User: The target is the anti-sigma factor antagonist from Deinococcus.

Target sequence: MNRPPVDLNIEQRGTDAARSIHLSGRLDAHQVPAFLGAAQPLAPHTTLDLAGVTFMDSSGLAALVKLVRSAREQAASVEIVNVQDAVRLAMEITGLYAVLPIRTA

Starting minibinder: SEEDEIIFNFADDEGLILFLAERIYNKTYEYLIKNGQYEKADEIAKKYNEKKSKVKDEIDFIIVQSDMAEYIEELLLQ

Predicted starting complex, target first:
């Protein structure tokens, strides 16, 4: 079986109070546990940088929803930045683009 | 919208995954019909029904939804 060219790479920057999580590759059902393990517990201010994310399925989208819900419950903030075309399409189709905390500038 | 906010109220991971997967398929099909792309709409319906008919359990479904999402993306971004 030929696999896609990239798995998920996760890079964390910042401090315990204001953390950025930089993703590249695919955020799909196989990668969600690694993503959630890296992202949780949430910092008070977390930025998810999706500049390198080329694909997301409904498991990946569900993981984002869970993280945002967790932030709301903890009075933490999560921002999502640099959403690329393919992932934005998936978010728009599901209606998530309008309700996720996406920052475009 | 208020409908989109109900996504945050799912108690069950598999339920949310299923809901989003069905939404991707249904909304894509609806979009293709609305835009007169009937052959593409037929293609995704056939592909979805074929894949869904082979699902035995939740693990199979998770794989099927991932494959279907990738197929839909490739079809729409051509």
């Amino acid at each position: 079986m030929n696999r896609p060219p990239v798995d998920l790479n996760i890079e964390q920057r910042g401090t315990d109070a204001a953390r950025s999580i930089h993703l590249s590759g695919r955020l799909d059902a196989h990668q969600v546990p690694a993503f959630l393990g890296a992202a949780q517990p949430l910092a008070p201010h977390t930025t998810l940088d999706l500049a390198g994310v080329t694909f997301m399925d409904s498991s990946g989208l569900a993981a984002l929803v869970k993280l945002v819900r967790s932030a709301r419950e903890q009075a933490a903030s999560v921002e999502i930045v640099n959403v690329q075309d393919a992932v934005r399409l998936a978010m728009e189709i599901t209606g998530l683009y309008a309700v996720l905390p996406i920052r475009t500038a | 919208s208020e409908e989109d906010e109900i996504i945050f109220n799912f108690a069950d991971d598999e339920g949310l995954i299923l809901f989003l997967a069905e939404r991707i398929y249904n909304k894509t099909y609806e979009y293709l019909i609305k835009n007169g792309q009937y052959e593409k709409a037929d293609e995704i319906a056939k592909k979805y029904n074929e894949k869904k008919s082979k699902v035995k359990d939740e693990i199979d479904f998770i794989i099927v939804q991932s494959d279907m999402a990738e197929y839909i993306e490739e079809l729409l971004l051509q």

Advisor: Every structure and binding effect discussed here is computed, not measured.

User: With F8L and L20V, does the binder still hold onto the target as well as before?

Advisor: No, it is predicted to hold on far less well. In the starting design, binder F8 lies against target V65, V68, R72, V99 and L100, and binder L20 against target S58, L61, A62, T94 and L96. The variant has no reliable bound arrangement. Smaller side chains may underfill these largely hydrophobic patches, though the two effects cannot be separated.

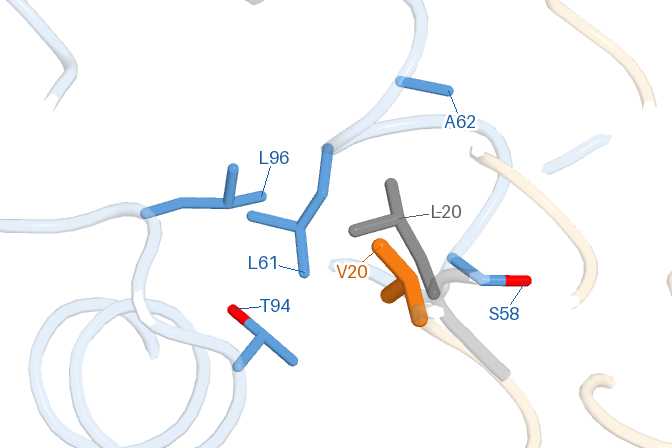
L20V beside target L61, A62, T94 and L96, with the old side chain gray, the new one orange and target residues blue. These views use one predicted model apiece and draw its polar contacts as dashes; the description keeps to bonds found in a majority of the models.

User: Are Q65H and S66R likely to hurt the interaction?

Advisor: Yes, they are predicted to hurt it. In the binder's fourth helix, Q65 hydrogen-bonds to target D57, S58 and S59, and S66 to target D57. H65 makes no lasting contact, and R66 rests against D57 without a hydrogen bond. Losing this polar network probably explains the decline.

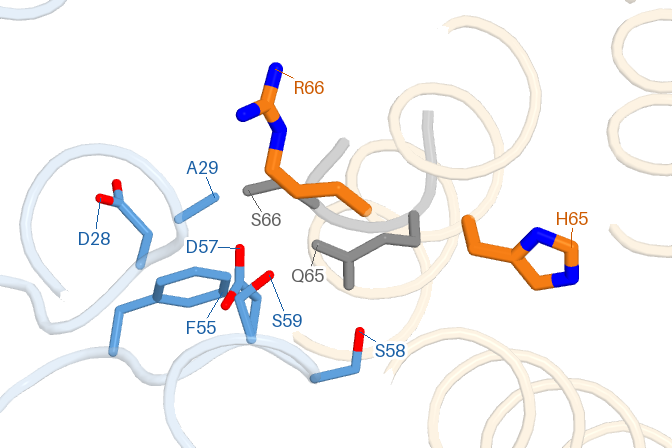
Q65H and S66R near target D57, S58 and S59.

User: Do F8I and L20P cost us anything in binding?

Advisor: Yes, a great deal of predicted binding is lost. The binder cannot be placed on the target with confidence. Isoleucine removes the aromatic ring from its first helix, while proline may both disturb its second helix and give up the leucine's hydrophobic contacts.

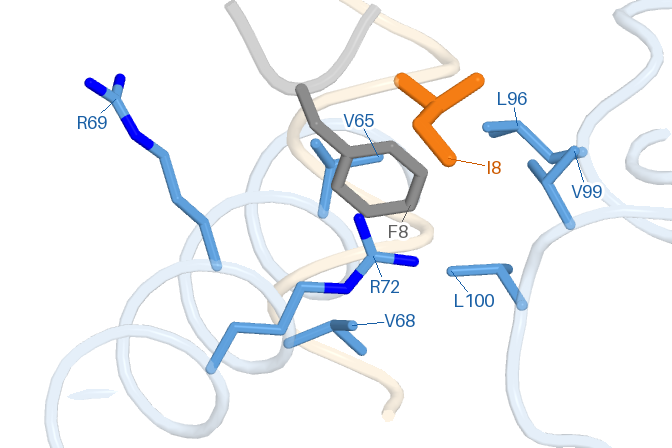
F8I, overlaid on the earlier pose, near target V65, V68, R72 and V99.

User: Evaluate the effect of L20F and E73N on affinity for the target.

Advisor: Predicted affinity decreases. Binder F20 keeps the leucine's neighbors and adds target V65, while binder N73 touches target F55 as the glutamate does. Elsewhere, binder E5 loses its salt bridge to target R72, and binder Q65 its hydrogen bond to target D57. Those losses may matter, but neither mutation can be singled out.

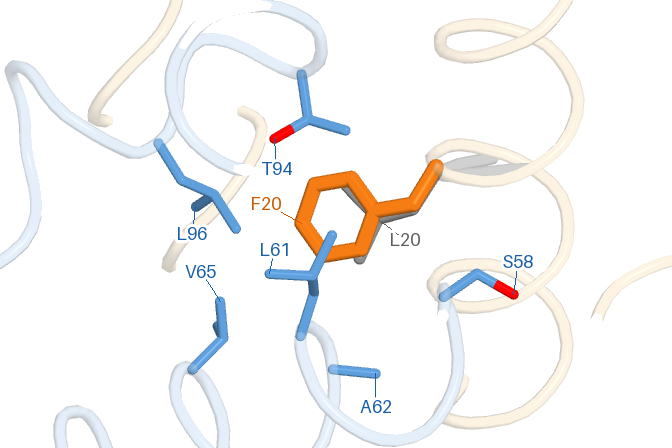
L20F among target L61, A62, V65, T94 and L96.

User: Does the design with F8E and A21Q hold on as well as the running best?

Advisor: No, it is modelled as holding on less well. Binder E8 only grazes target R69 and R72, abandoning the ring's hydrophobic contacts. Binder Q21 gains a hydrogen bond to target S58, and the binder shifts position. A carboxylate is probably a poor substitute on that greasy patch, even with arginines nearby.

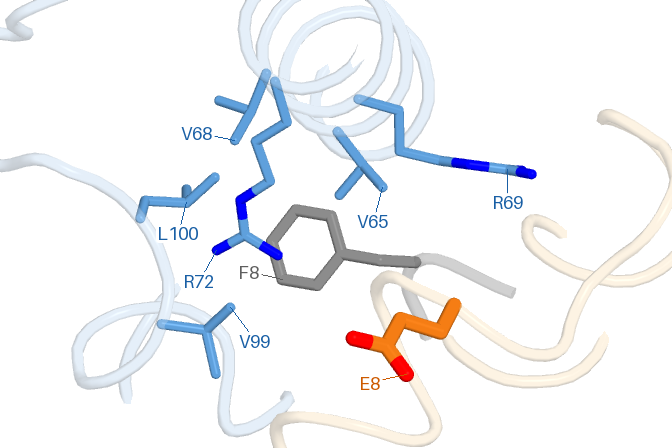
F8E near target V65, V68, R69 and R72.

User: Would D4N with Q65M be likely to hurt the interaction?

Advisor: Yes, the predictions say so. Binder N4 stays against target G95 and adds a hydrogen bond to its backbone. Binder M65, however, has no stable partner, and methionine cannot reproduce the glutamine's hydrogen bonds to target D57, S58 and S59. That loss plausibly outweighs the gain.

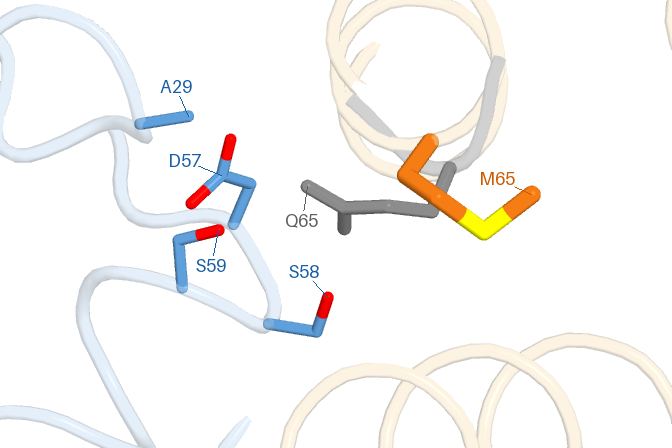
Q65M beside target D57, S58 and S59.

User: Does R23Q cost any binding?

Advisor: No, predicted binding holds about level. In the binder's second helix, Q23 still leans on target T94 but lacks the arginine's hydrogen bond to its backbone, suggesting that this bond is dispensable. The starting design remains the running best.

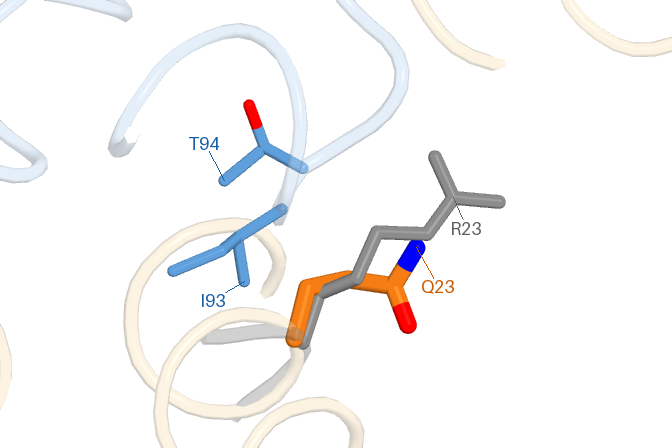
R23Q next to target I93 and T94.

User: Evaluate the effect of K27N and A69N on affinity.

Advisor: Computed affinity increases, and this becomes the running best. Binder K27 only brushes target I93, whereas N27 hydrogen-bonds to its backbone. In the binder's fourth helix, N69 gives up the alanine's contact with target F55, stays against D57 and hydrogen-bonds to the side chain and backbone of target S58. Binder Q65 loses its hold on D57. Short amides seem to suit these polar groups, though either mutation could supply the gain.

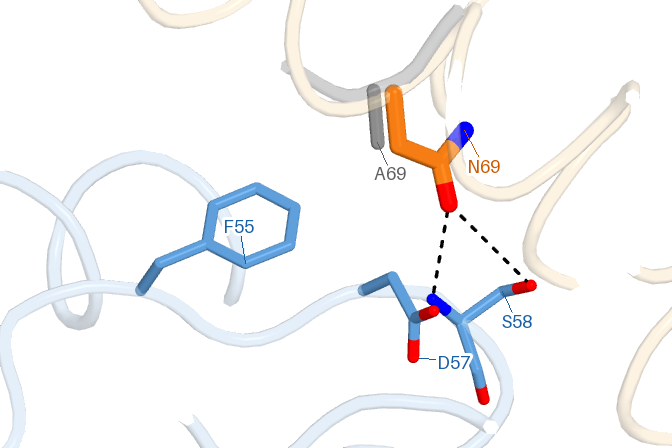
A69N beside target F55, D57 and S58.

User: With S66N added, does the binder hold on as well as before?

Advisor: No, it is expected to hold on less well. Binder S66 hydrogen-bonds to target D57, but N66 sits against target F55 instead. The binder moves, and its N69 loses the hydrogen bonds to target S58. The small serine hydroxyl probably fits beside D57 better than an amide does.

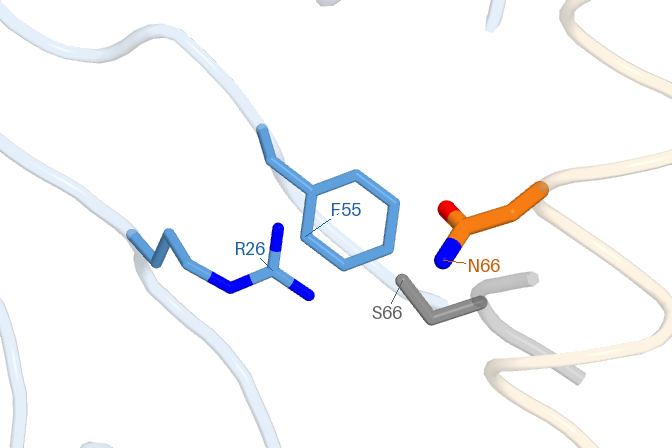
S66N near target R26 and F55, with the old binder overlaid on the new pose.

User: Is R23Y likely to hurt the interaction?

Advisor: Yes, it is predicted to hurt badly. Binder Y23 leaves target T94 for G95 and L96, hydrogen-bonding to the G95 backbone. The binder repositions, its I7 leaving target V65 and L96 and its F8 losing a backbone hydrogen bond to target R69. Since glutamine is tolerated here, the bulky, rigid ring may be the difficulty.

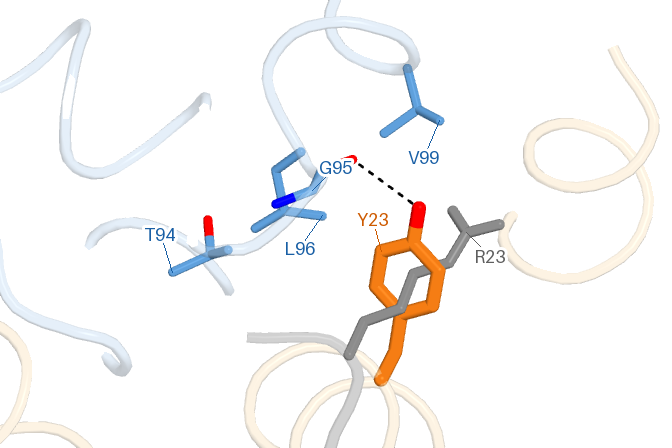
R23Y near target T94, G95 and L96, with the old binder overlaid on the new pose.

User: Does E5R cost us anything in binding?

Advisor: No, it gains predicted binding and joins K27N and A69N in the running best. Binder E5 forms a salt bridge with target R72, while R5 has no persistent contact. However, binder D4 now pairs with R72, and binder E3 and I7 reach target V99. The benefit may come indirectly, from how the first helix settles.

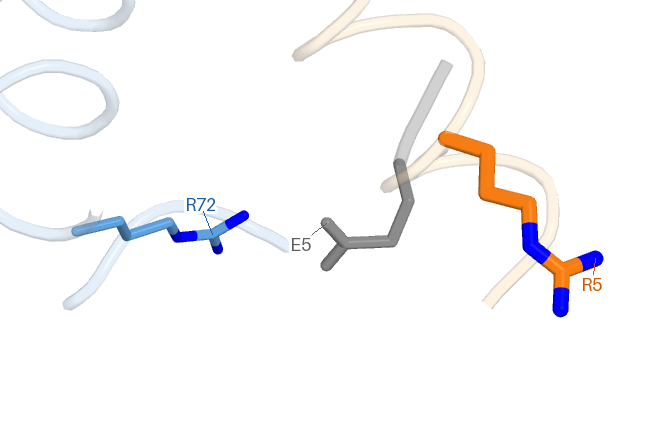
E5R and target R72.

User: Evaluate the effect of F8L and A21M on affinity.

Advisor: Predicted affinity drops sharply. Binder L8 keeps target V65 and V99 but loses the ring's contacts with V68, R69 and R72. Binder M21 makes a backbone hydrogen bond to target S58, which the alanine scarcely reaches. Reduced coverage at position 8 is a plausible cause, although the methionine may contribute.

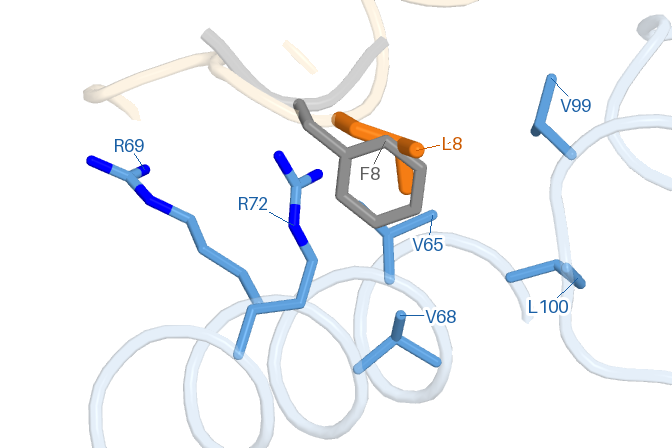
F8L among target V65, V68, R69, R72 and V99.

User: Does the L20R variant still hold onto the target as well?

Advisor: No, its computed hold is far weaker. Binder L20 nestles among target L61, A62, T94 and L96, and with arginine no dependable binding mode emerges. Burying a charge in this mostly nonpolar site is probably too costly.

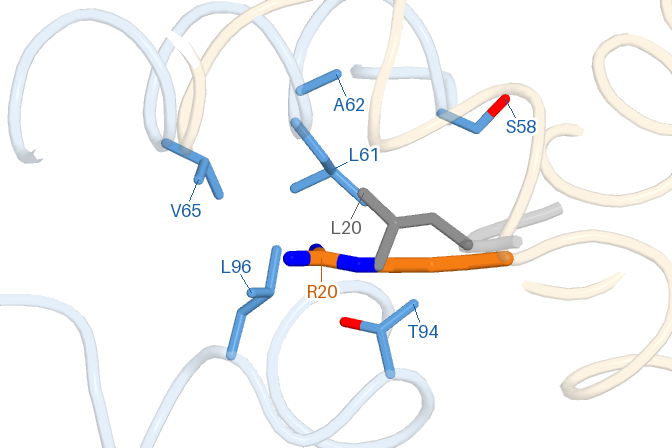
L20R, overlaid on the earlier pose, near target L61, A62, T94 and L96.

User: Is F8Y likely to harm the interaction?

Advisor: Yes, the predicted harm is large. Binder Y8 hydrogen-bonds to target R72 but loses the phenylalanine's packing against target V65, V68, R69, R72 and V99. Only a hydroxyl is added, so its bulk or its need for a polar partner may keep the ring from seating.

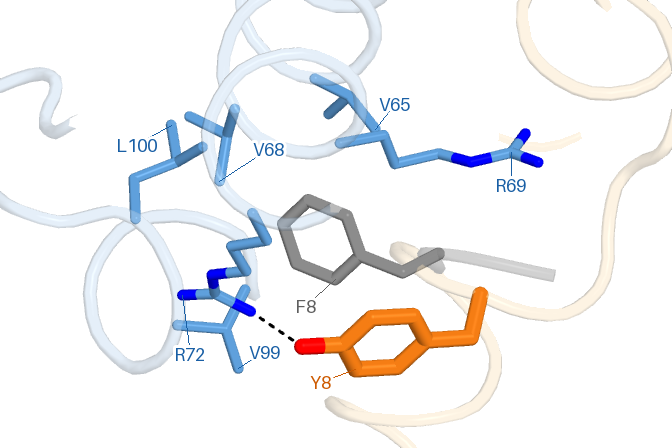
F8Y beside target V65, V68, R69, R72 and V99.

User: Now that the running best carries E5R, does S66N cost any binding?

Advisor: Yes, predicted binding is lost here too. Binder N66 stays against target D57 this time, but without the serine's hydrogen bond. That bond disappears in both backgrounds, which supports the idea that it matters.

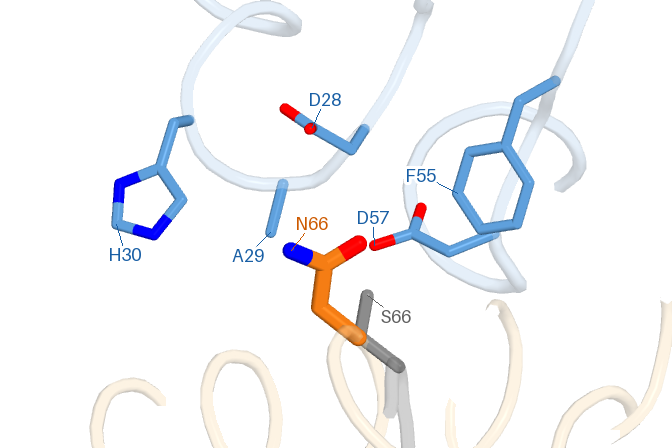
S66N near target F55 and D57.

User: Evaluate the effect of L20F and E73I on affinity.

Advisor: Modelled affinity increases, and both mutations enter the running best. Binder F20 retains the leucine's contacts and adds target S58 and V65. In the binder's fourth helix, I73 trades the glutamate's contact with target F55 for the nonpolar A86, L89 and A90. L20F fares worse when paired with E73N, which hints that isoleucine matters, but the backgrounds also differ and neither mutation appears alone.

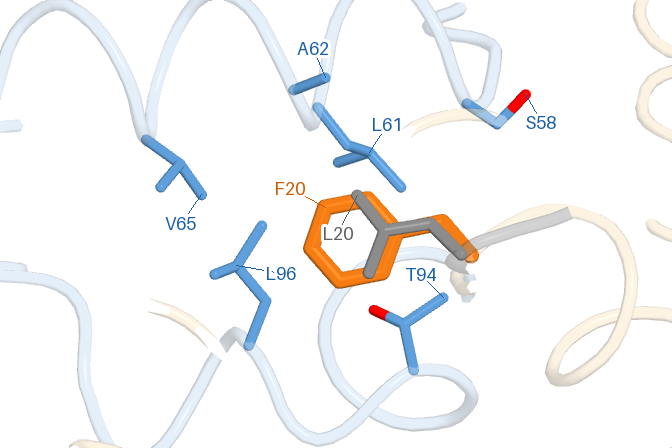
L20F among target S58, L61, A62, V65, T94 and L96.

User: With I17L and A21Q, does the binder hold on as well as before?

Advisor: No, it is predicted to hold on far less well. Binder I17 touches target S58 and S59 and makes a backbone hydrogen bond to S58; L17 keeps only the packing against S58. Binder Q21, like the alanine, hardly reaches that serine, and binder N69 loses its bond to the S58 backbone. The pair seems to unsettle this region, though the contacts do not fully explain so large a drop.

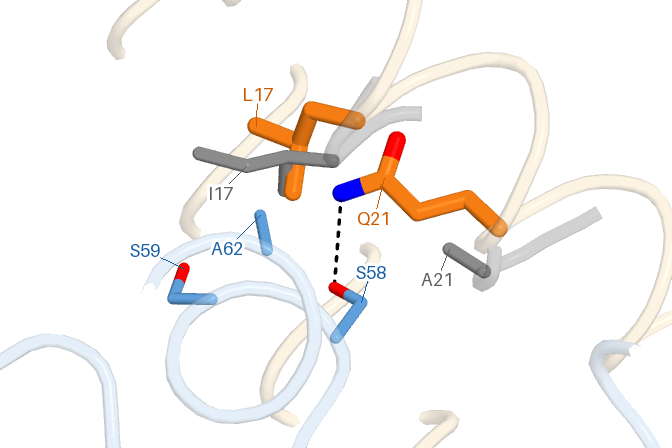
I17L and A21Q near target S58, S59 and A62.

User: Which design is best overall?

Advisor: The one carrying E5R, L20F, K27N, A69N and E73I. It is predicted to bind far better than the starting design, with a confidently modelled interface.

Its sequence: SEEDRIIFNFADDEGLILFFAERIYNNTYEYLIKNGQYEKADEIAKKYNEKKSKVKDEIDFIIVQSDMNEYIIELLLQ

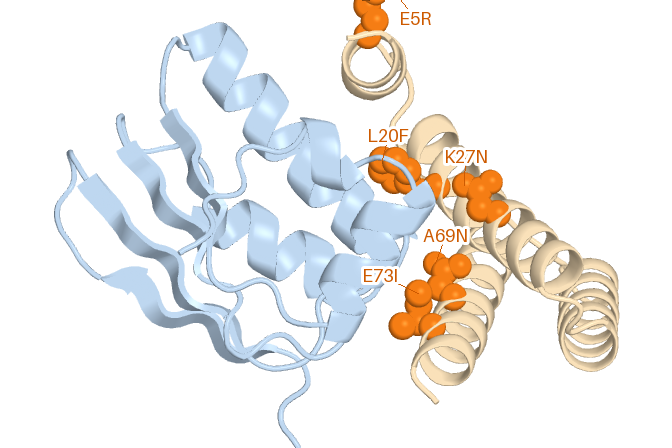
The whole final complex, with the target pale blue, the binder pale orange and side chains that differ from the start as orange spheres.

User: What does this target want from a binder?

Advisor: The predictions favor a hydrophobic center with short polar side chains alongside it. Binder position 8 favors phenylalanine against target V65, V68 and V99. Position 20 suits leucine or phenylalanine against target L61, A62, T94 and L96, with binder I7, L16, I17 and I24 extending the packing. Binder I73, L76 and L77 cover the nonpolar patch around target L89.

For polar contacts, the predictions favor serine at binder position 66 facing target D57, and asparagines at 27 and 69, assessed only together, bonding to the target's I93 backbone and S58. Binder D4, D13 and E70 pair with target R72, K66 and R26, respectively. Binder position 5 does better with arginine than glutamate, and position 23 accepts arginine or glutamine.

The clearest things to avoid are tyrosine at 8 or 23, arginine at 20 and asparagine at 66. Smaller or charged residues at 8, valine or proline at 20, leucine at 17, larger residues at 21 and histidine or methionine at 65 are also disfavored, though only on evidence from paired mutations. A new hydrogen bond is not expected to help when it displaces well-fitted hydrophobic packing.